The target was a bacterial DUF3368 domain-containing protein.

Target sequence: MVVVFDSSPWIFLSKLGLIEQAIGLFDKVFLPSSVEDEIFVRRDEAFDALRKLQTTQRIEVVSAKSSRLVNALGRRLGRGESEAIVIALEKDADVVVLDDHTARSEAMRLGLQVKGTLGIIRRLKELGEFEGDLRELYGRLREIGFRVKEKLFWQIFSE

Starting minibinder sequence: QSLEELLKEFFYLAKLFKSETAEFLMLALKIEFEKNGKLSKSEMKIFEKLLKFLEEEDKKDNQ

All structures and binding outcomes described here were computed, and none was measured.

## Mutant 1: E20R/L29A

Compared with the starting design, E20R/L29A was computed to be negative for binding. In binder helix 2, Glu20 had formed a salt bridge with target Arg76, and Leu29 had rested against target Leu69. The mutant could not be placed reliably on the target. Trimming the leucine plausibly removed a useful hydrophobic contact, although the effects of the two changes were not separated.

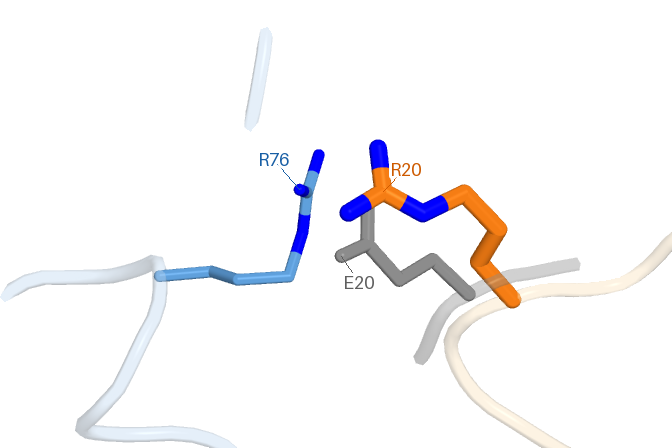
E20R beside target Arg76, with the old side chain in gray, the new one in orange and the target in blue. Each close-up shows one of several predicted models, with close polar atoms joined by dashes; a bond that most other predictions lack is treated as absent in the text.

## Mutant 2: E20D/F24Y

Applied to the starting design, E20D/F24Y was predicted to be neutral for binding. The shorter Asp20 kept the salt bridge to target Arg76, and Tyr24 lay against target Ala72, Arg75 and Arg76 as the phenylalanine had. These conservative changes appeared to offer the target nothing new, and neither was retained.

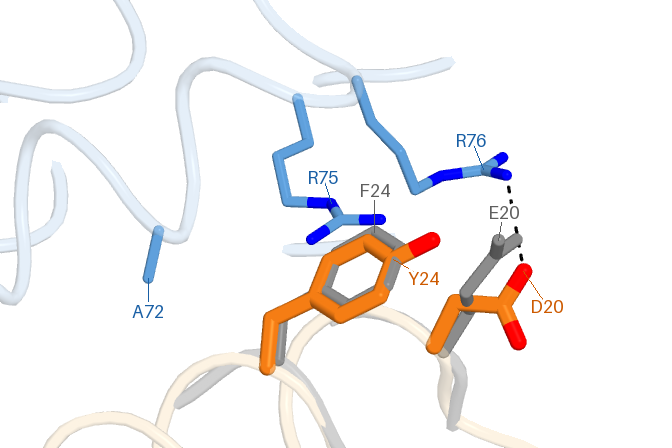
E20D and F24Y with target Ala72, Arg75 and Arg76.

## Mutant 3: E20Q

Of the starting design and the E20Q mutant, neither was predicted to be the better binder. Gln20 stayed against target Arg76 and replaced the salt bridge with a hydrogen bond. A negative charge at binder position 20 therefore seemed dispensable, despite the neighbouring arginine. The change was not kept.

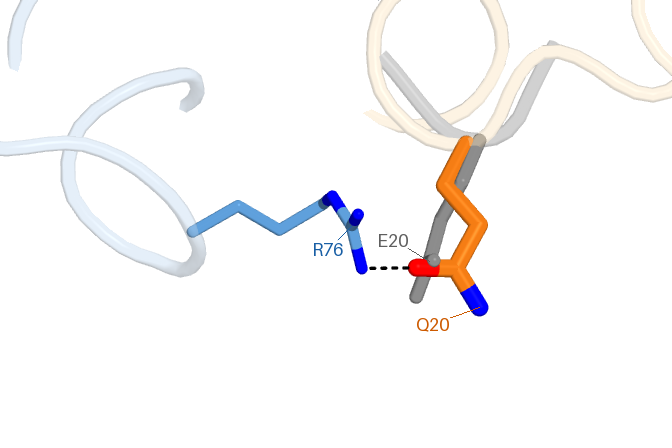
E20Q beside target Arg76.

## Mutant 4: L50I/F53R

With L50I/F53R, predicted binding stayed where it was. In binder helix 3, Ile50 preserved the leucine's contact with target Leu110. Arg53 only grazed target Met108, Arg109 and Gly111, whereas Phe53 had sat against Leu110 and Gly111. Hydrogen bonds from binder Ser42, Glu43 and Lys45 also disappeared. The contacts did not explain why these losses cost so little, and the starting design remained the current lead.

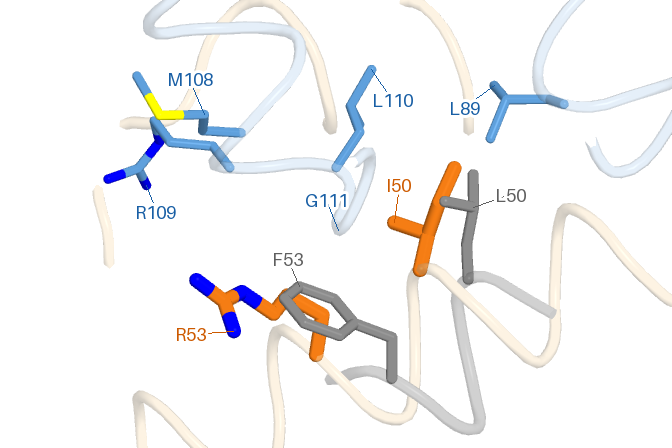
L50I and F53R with target Leu89, Met108, Arg109, Leu110 and Gly111.

## Mutant 5: A22D

When A22D was examined, modelled binding was diminished. Ala22, in binder helix 2, had made only glancing contact with target Leu110, and the mutant gave no dependable complex. A carboxylate is costly to shield from water, so it was probably ill suited to the edge of a hydrophobic contact.

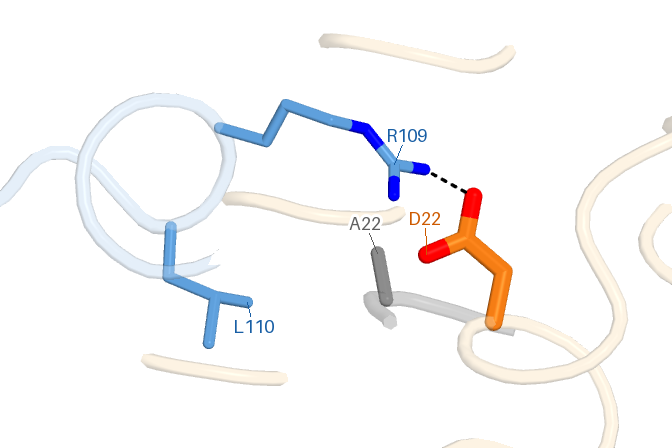
A22D near target Arg109 and Leu110.

## Mutant 6: K45R

Against the current lead, the computed effect of K45R on binding was flat. In helix 3, Arg45 kept the lysine's hydrogen bond to the backbone of target Glu90 but not its salt bridge to Asp92. Binder Ile31 gained contact with target Arg68, while binder Ser42, Glu43 and Ile46 lost contacts with Glu90, Ser66 and Leu69, respectively. Conserving the charge thus did not conserve the interactions, and the change was set aside.

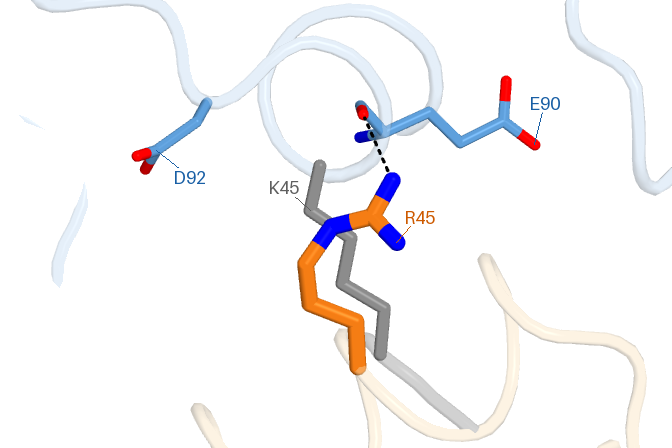
K45R with target Glu90 and Asp92.

## Mutant 7: E32Y

In this binder, E32Y was predicted to be detrimental to binding. Glu32, in helix 2, had formed a salt bridge with target Arg68, and with tyrosine in its place no binding mode could be assigned with confidence. The likely explanation was that a bulky, neutral ring could not substitute for the charge pairing.

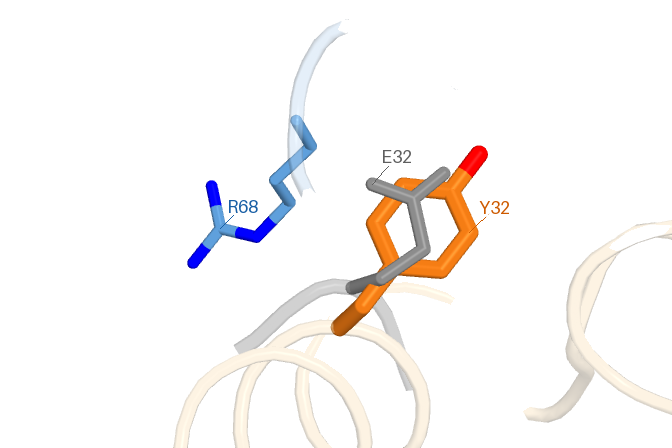
E32Y beside target Arg68.

## Mutant 8: E32R/K35G

Between the current lead and the E32R/K35G mutant, the better predicted binder was the current lead. Target Arg68 had faced both an attracting Glu32 and a like-charged Lys35 on the binder. The mutant's placement was too uncertain to define contacts. Reversing the charge at position 32 may have outweighed any relief from removing the lysine, and glycine may also have destabilized helix 2.

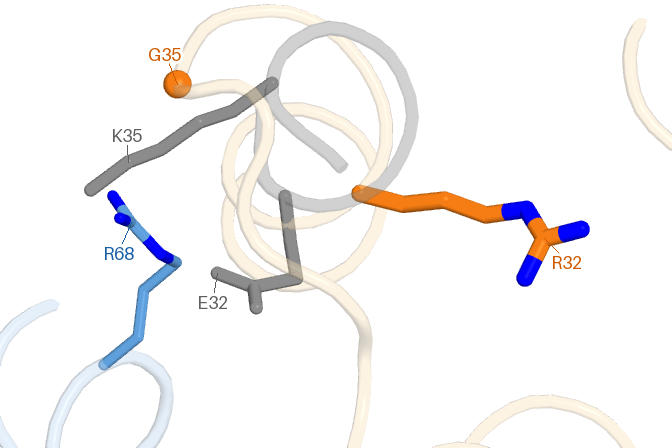
E32R and K35G near target Arg68, with the mutant superimposed on the earlier design's pose.

## Mutant 9: F53E

In the case of F53E, predicted binding got worse. The binder's Phe53 ring had covered target Leu110 and Gly111, and the glutamate mutant yielded no trustworthy arrangement. Because arginine had been tolerated here in mutant 4, loss of the ring alone seemed an insufficient explanation. A shorter, negatively charged side chain was perhaps a particularly poor match for this nonpolar surface.

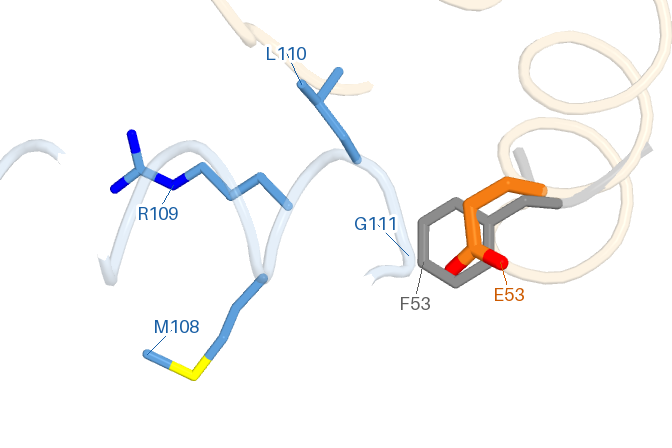
F53E with target Met108, Arg109, Leu110 and Gly111.

## Mutant 10: A28Y/K49T

A28Y/K49T was examined next, and it reduced computed binding. Binder Ala28 had fitted against target Arg68, and binder Lys49 had formed a salt bridge with target Asp92. The mutant had no well-defined position on the target. Crowding by the much larger tyrosine, loss of the salt bridge, or both could have been responsible.

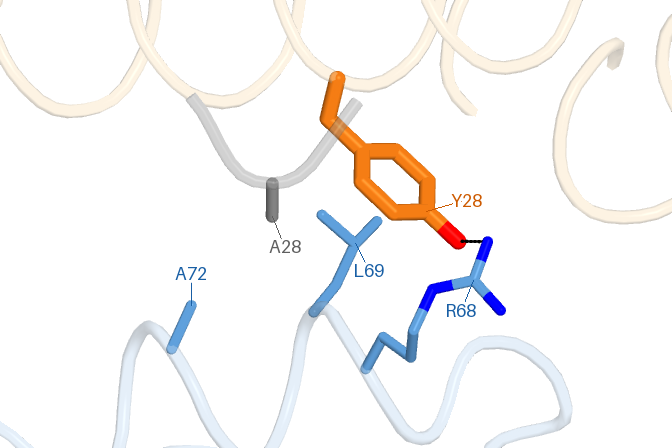
A28Y with target Arg68, Leu69 and Ala72.

## Mutant 11: F24L/F53K

Relative to the current lead, F24L/F53K was computed to leave binding about level. Leu24 still met target Ala72 and Arg75 but no longer reached Arg76, while Lys53 touched target Gly111 but not Leu110. Neither aromatic ring appeared essential, possibly because aliphatic carbons supplied part of the same contact. The changes were not carried forward.

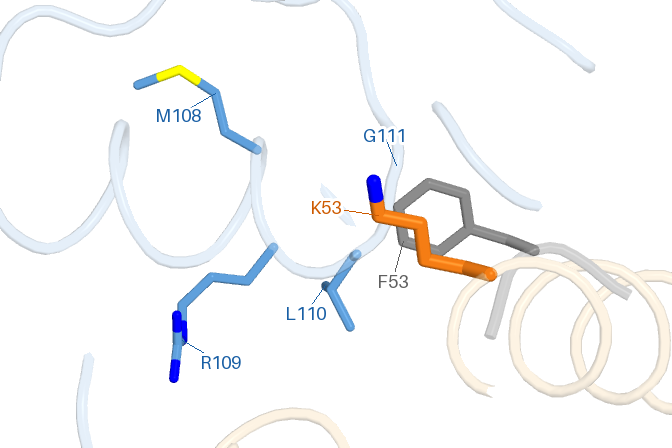
F53K with target Met108, Arg109, Leu110 and Gly111.

## Mutant 12: E43I/F53H

Introduced into the current lead, E43I/F53H was predicted to harm binding. Binder Glu43 had accepted a hydrogen bond from target Ser66, which an isoleucine side chain cannot do, and histidine offered target Leu110 and Gly111 a more polar ring than Phe53 had. No reliable complex emerged, and the loss could not be assigned to either change.

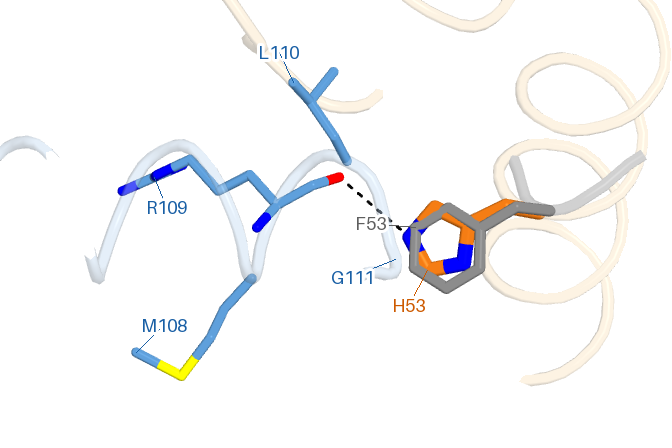
F53H with target Met108, Arg109, Leu110 and Gly111.

## Mutant 13: T21A

Of the current lead and the T21A mutant, the better predicted binder was the mutant, by a wide margin. Thr21, in helix 2, had contacted target Leu73, Glu106 and Leu110, hydrogen bonding to Glu106 through both side chain and backbone. Ala21 gave up the side-chain bond and the Leu73 contact but kept the rest.

Binder Lys18 gained a backbone hydrogen bond to target Arg109, binder Glu20 came near the like-charged target Glu106, and binder Ser42 and Lys45 lost their hydrogen bonds to target Glu90. The smaller residue may have let the helix seat more comfortably, although the contacts alone did not account for so large a gain. This mutant became the current lead.

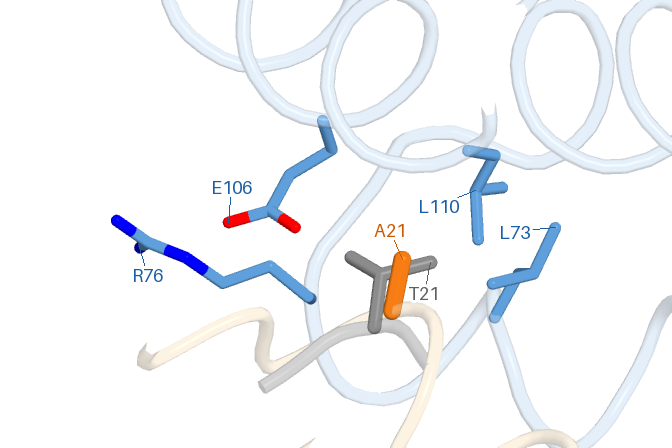
T21A with target Leu73, Arg76, Glu106 and Leu110.

## Mutant 14: E43Q/K45H

With E43Q/K45H added to T21A, predicted binding got better. Gln43 preserved the hydrogen bond to target Ser66. His45 exchanged the lysine's salt bridge with target Asp92 for a hydrogen bond and lay against Glu90. Binder Ser42 now also touched target Lys65 and Glu90, and binder Lys49 reached target Leu89. A closer fit of helix 3 was the plausible cause, though neither change could be credited alone. Both were carried into the current lead.

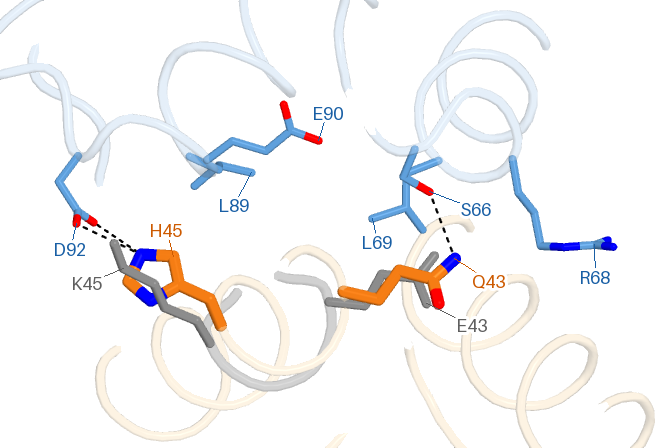
E43Q and K45H with target Ser66, Arg68, Leu69, Leu89, Glu90 and Asp92.

## Mutant 15: E32R

Examined as a single change, E32R greatly diminished modelled binding. Glu32 had both leaned on target Arg68 and paired with its charge, whereas Arg32 found no stable partner. Binder Glu20, Ala28 and Ser42 also lost their packing against target Arg76, Arg68 and Lys65, respectively. Replacing attraction with repulsion probably loosened the wider interface, and the damage did not require the glycine of mutant 8.

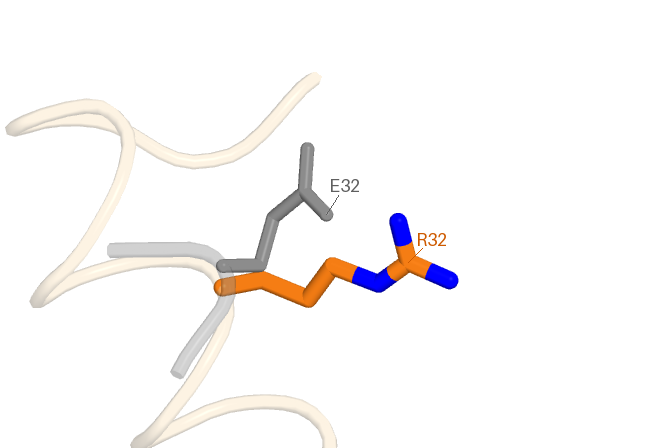
E32R with the old binder superimposed on the new pose and no target residue near enough to be drawn.

## Mutant 16: A21R/E32Y

Compared with the current lead, A21R/E32Y was computed to be strongly negative for binding. Ala21 had sat against target Glu106 and Leu110, and Glu32 had paired with target Arg68. The binder now adopted a different pose, in which neither new residue engaged the target consistently. Arginine was probably too large for the alanine's site, but E32Y had already been unfavourable alone, so the contribution of A21R remained uncertain.

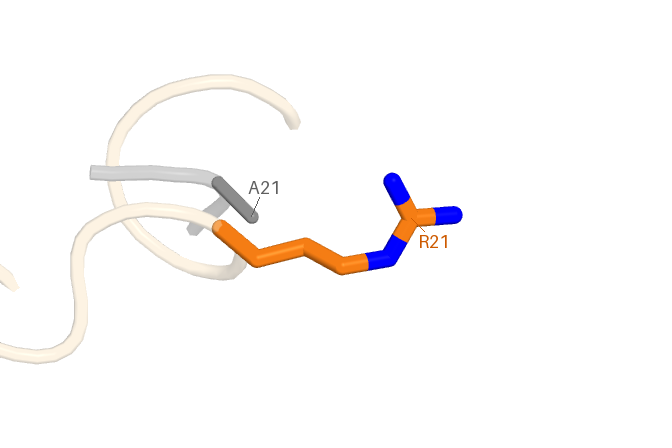
A21R with the old binder overlaid on the new pose and no target residue within drawing distance.

## Mutant 17: K49R

Applied to the current lead, K49R was predicted to be neutral for binding. Like the lysine, Arg49 lay along target Leu89 and formed a salt bridge with Asp92. Either long side chain with a positive tip appeared to serve this helix 3 position, and lysine was retained.

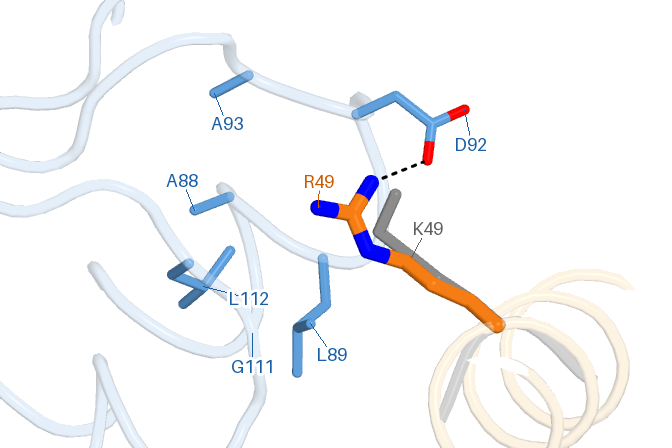
K49R with surrounding target residues, including Leu89 and Asp92.

## Mutant 18: L29E

Between the current lead and the L29E mutant, the current lead was predicted to be by far the better binder. Binder Leu29 had been in contact with target Leu69, and the glutamate mutant could not be positioned with any certainty. The change probably forced a charge into a hydrophobic part of the interface. It also supported the suspicion that L29A had contributed to the loss in mutant 1.

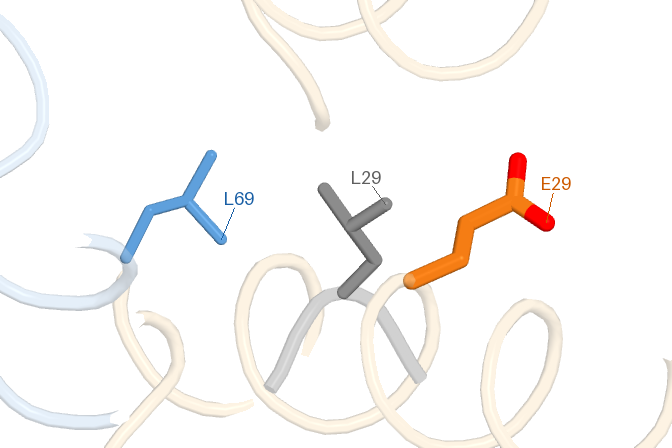
L29E near target Leu69, with the mutant superimposed on the earlier design's pose.

## Mutant 19: E20K/K35E

In the case of E20K/K35E, predicted binding improved. Glu35 turned a like-charge encounter with target Arg68 into a salt bridge, while binder Glu32 kept its own bridge to that arginine but ceased to pack against it. Lys20 still lay against target Arg76, without the former salt bridge but also without placing a negative charge near target Glu106. Either charge reversal, or both, could have provided the benefit, and both were kept.

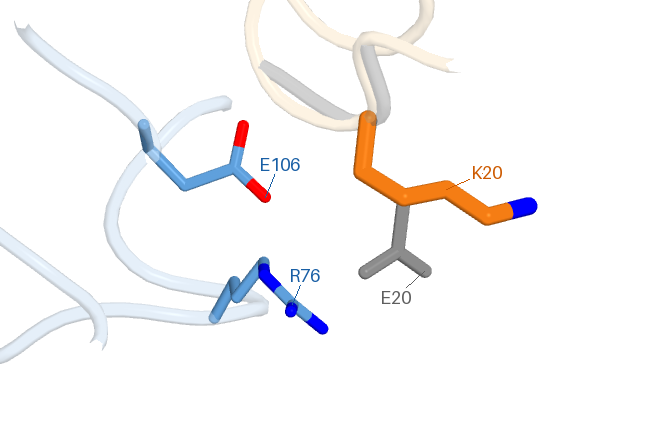
E20K with target Arg76 and Glu106.

## Final design

The best design was mutant 19, which carried E20K/T21A/K35E/E43Q/K45H. It was predicted to bind far better than the starting design, and its interface was modelled with confidence.

Final sequence: QSLEELLKEFFYLAKLFKSKAAEFLMLALKIEFEENGKLSKSQMHIFEKLLKFLEEEDKKDNQ

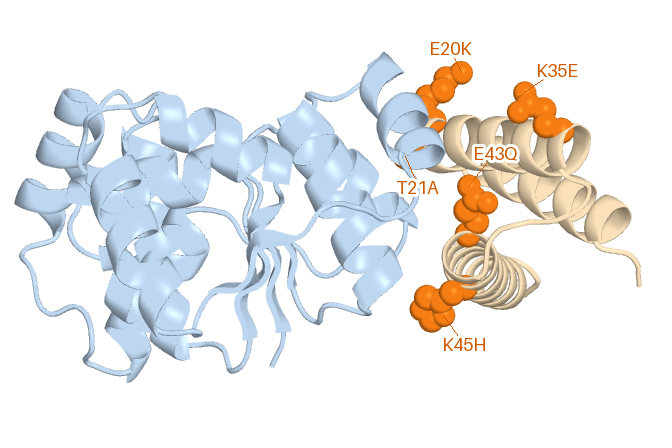
The final complex, with the target in pale blue, the binder in pale orange and side chains that differ from the start as orange spheres.

## What the predictions favoured

The predictions favoured a hydrophobic centre, in which binder Leu25, Leu29, Ile46 and Leu50 together covered target Leu69, Leu73, Leu89 and Leu110. Beside it, alanine was strongly preferred to threonine at binder position 21, where the backbone bonded to target Glu106. Alanine also suited positions 22 and 28. Acidic residues at binder positions 22, 29 and 53 were disfavoured, as were bulky residues at 21 and 28, although the latter were tested only alongside other changes.

Target Arg68 was best met by negative charge. Glutamate at binder position 32 was preferred to both tyrosine and arginine, and a second glutamate at position 35 belonged to a favourable pair. Along helix 3, the models favoured Gln43 and His45 together as hydrogen-bonding partners for target Ser66 and Asp92, with either lysine or arginine at position 49.

Binder positions 20, 24 and 53 were more permissive, judging largely from paired changes. Position 20 did not need its salt bridge, position 24 accepted phenylalanine, tyrosine or leucine, and position 53 accepted phenylalanine or a long basic side chain. Overall, the predictions favoured keeping the centre nonpolar, position 21 small and the residues facing target Arg68 acidic.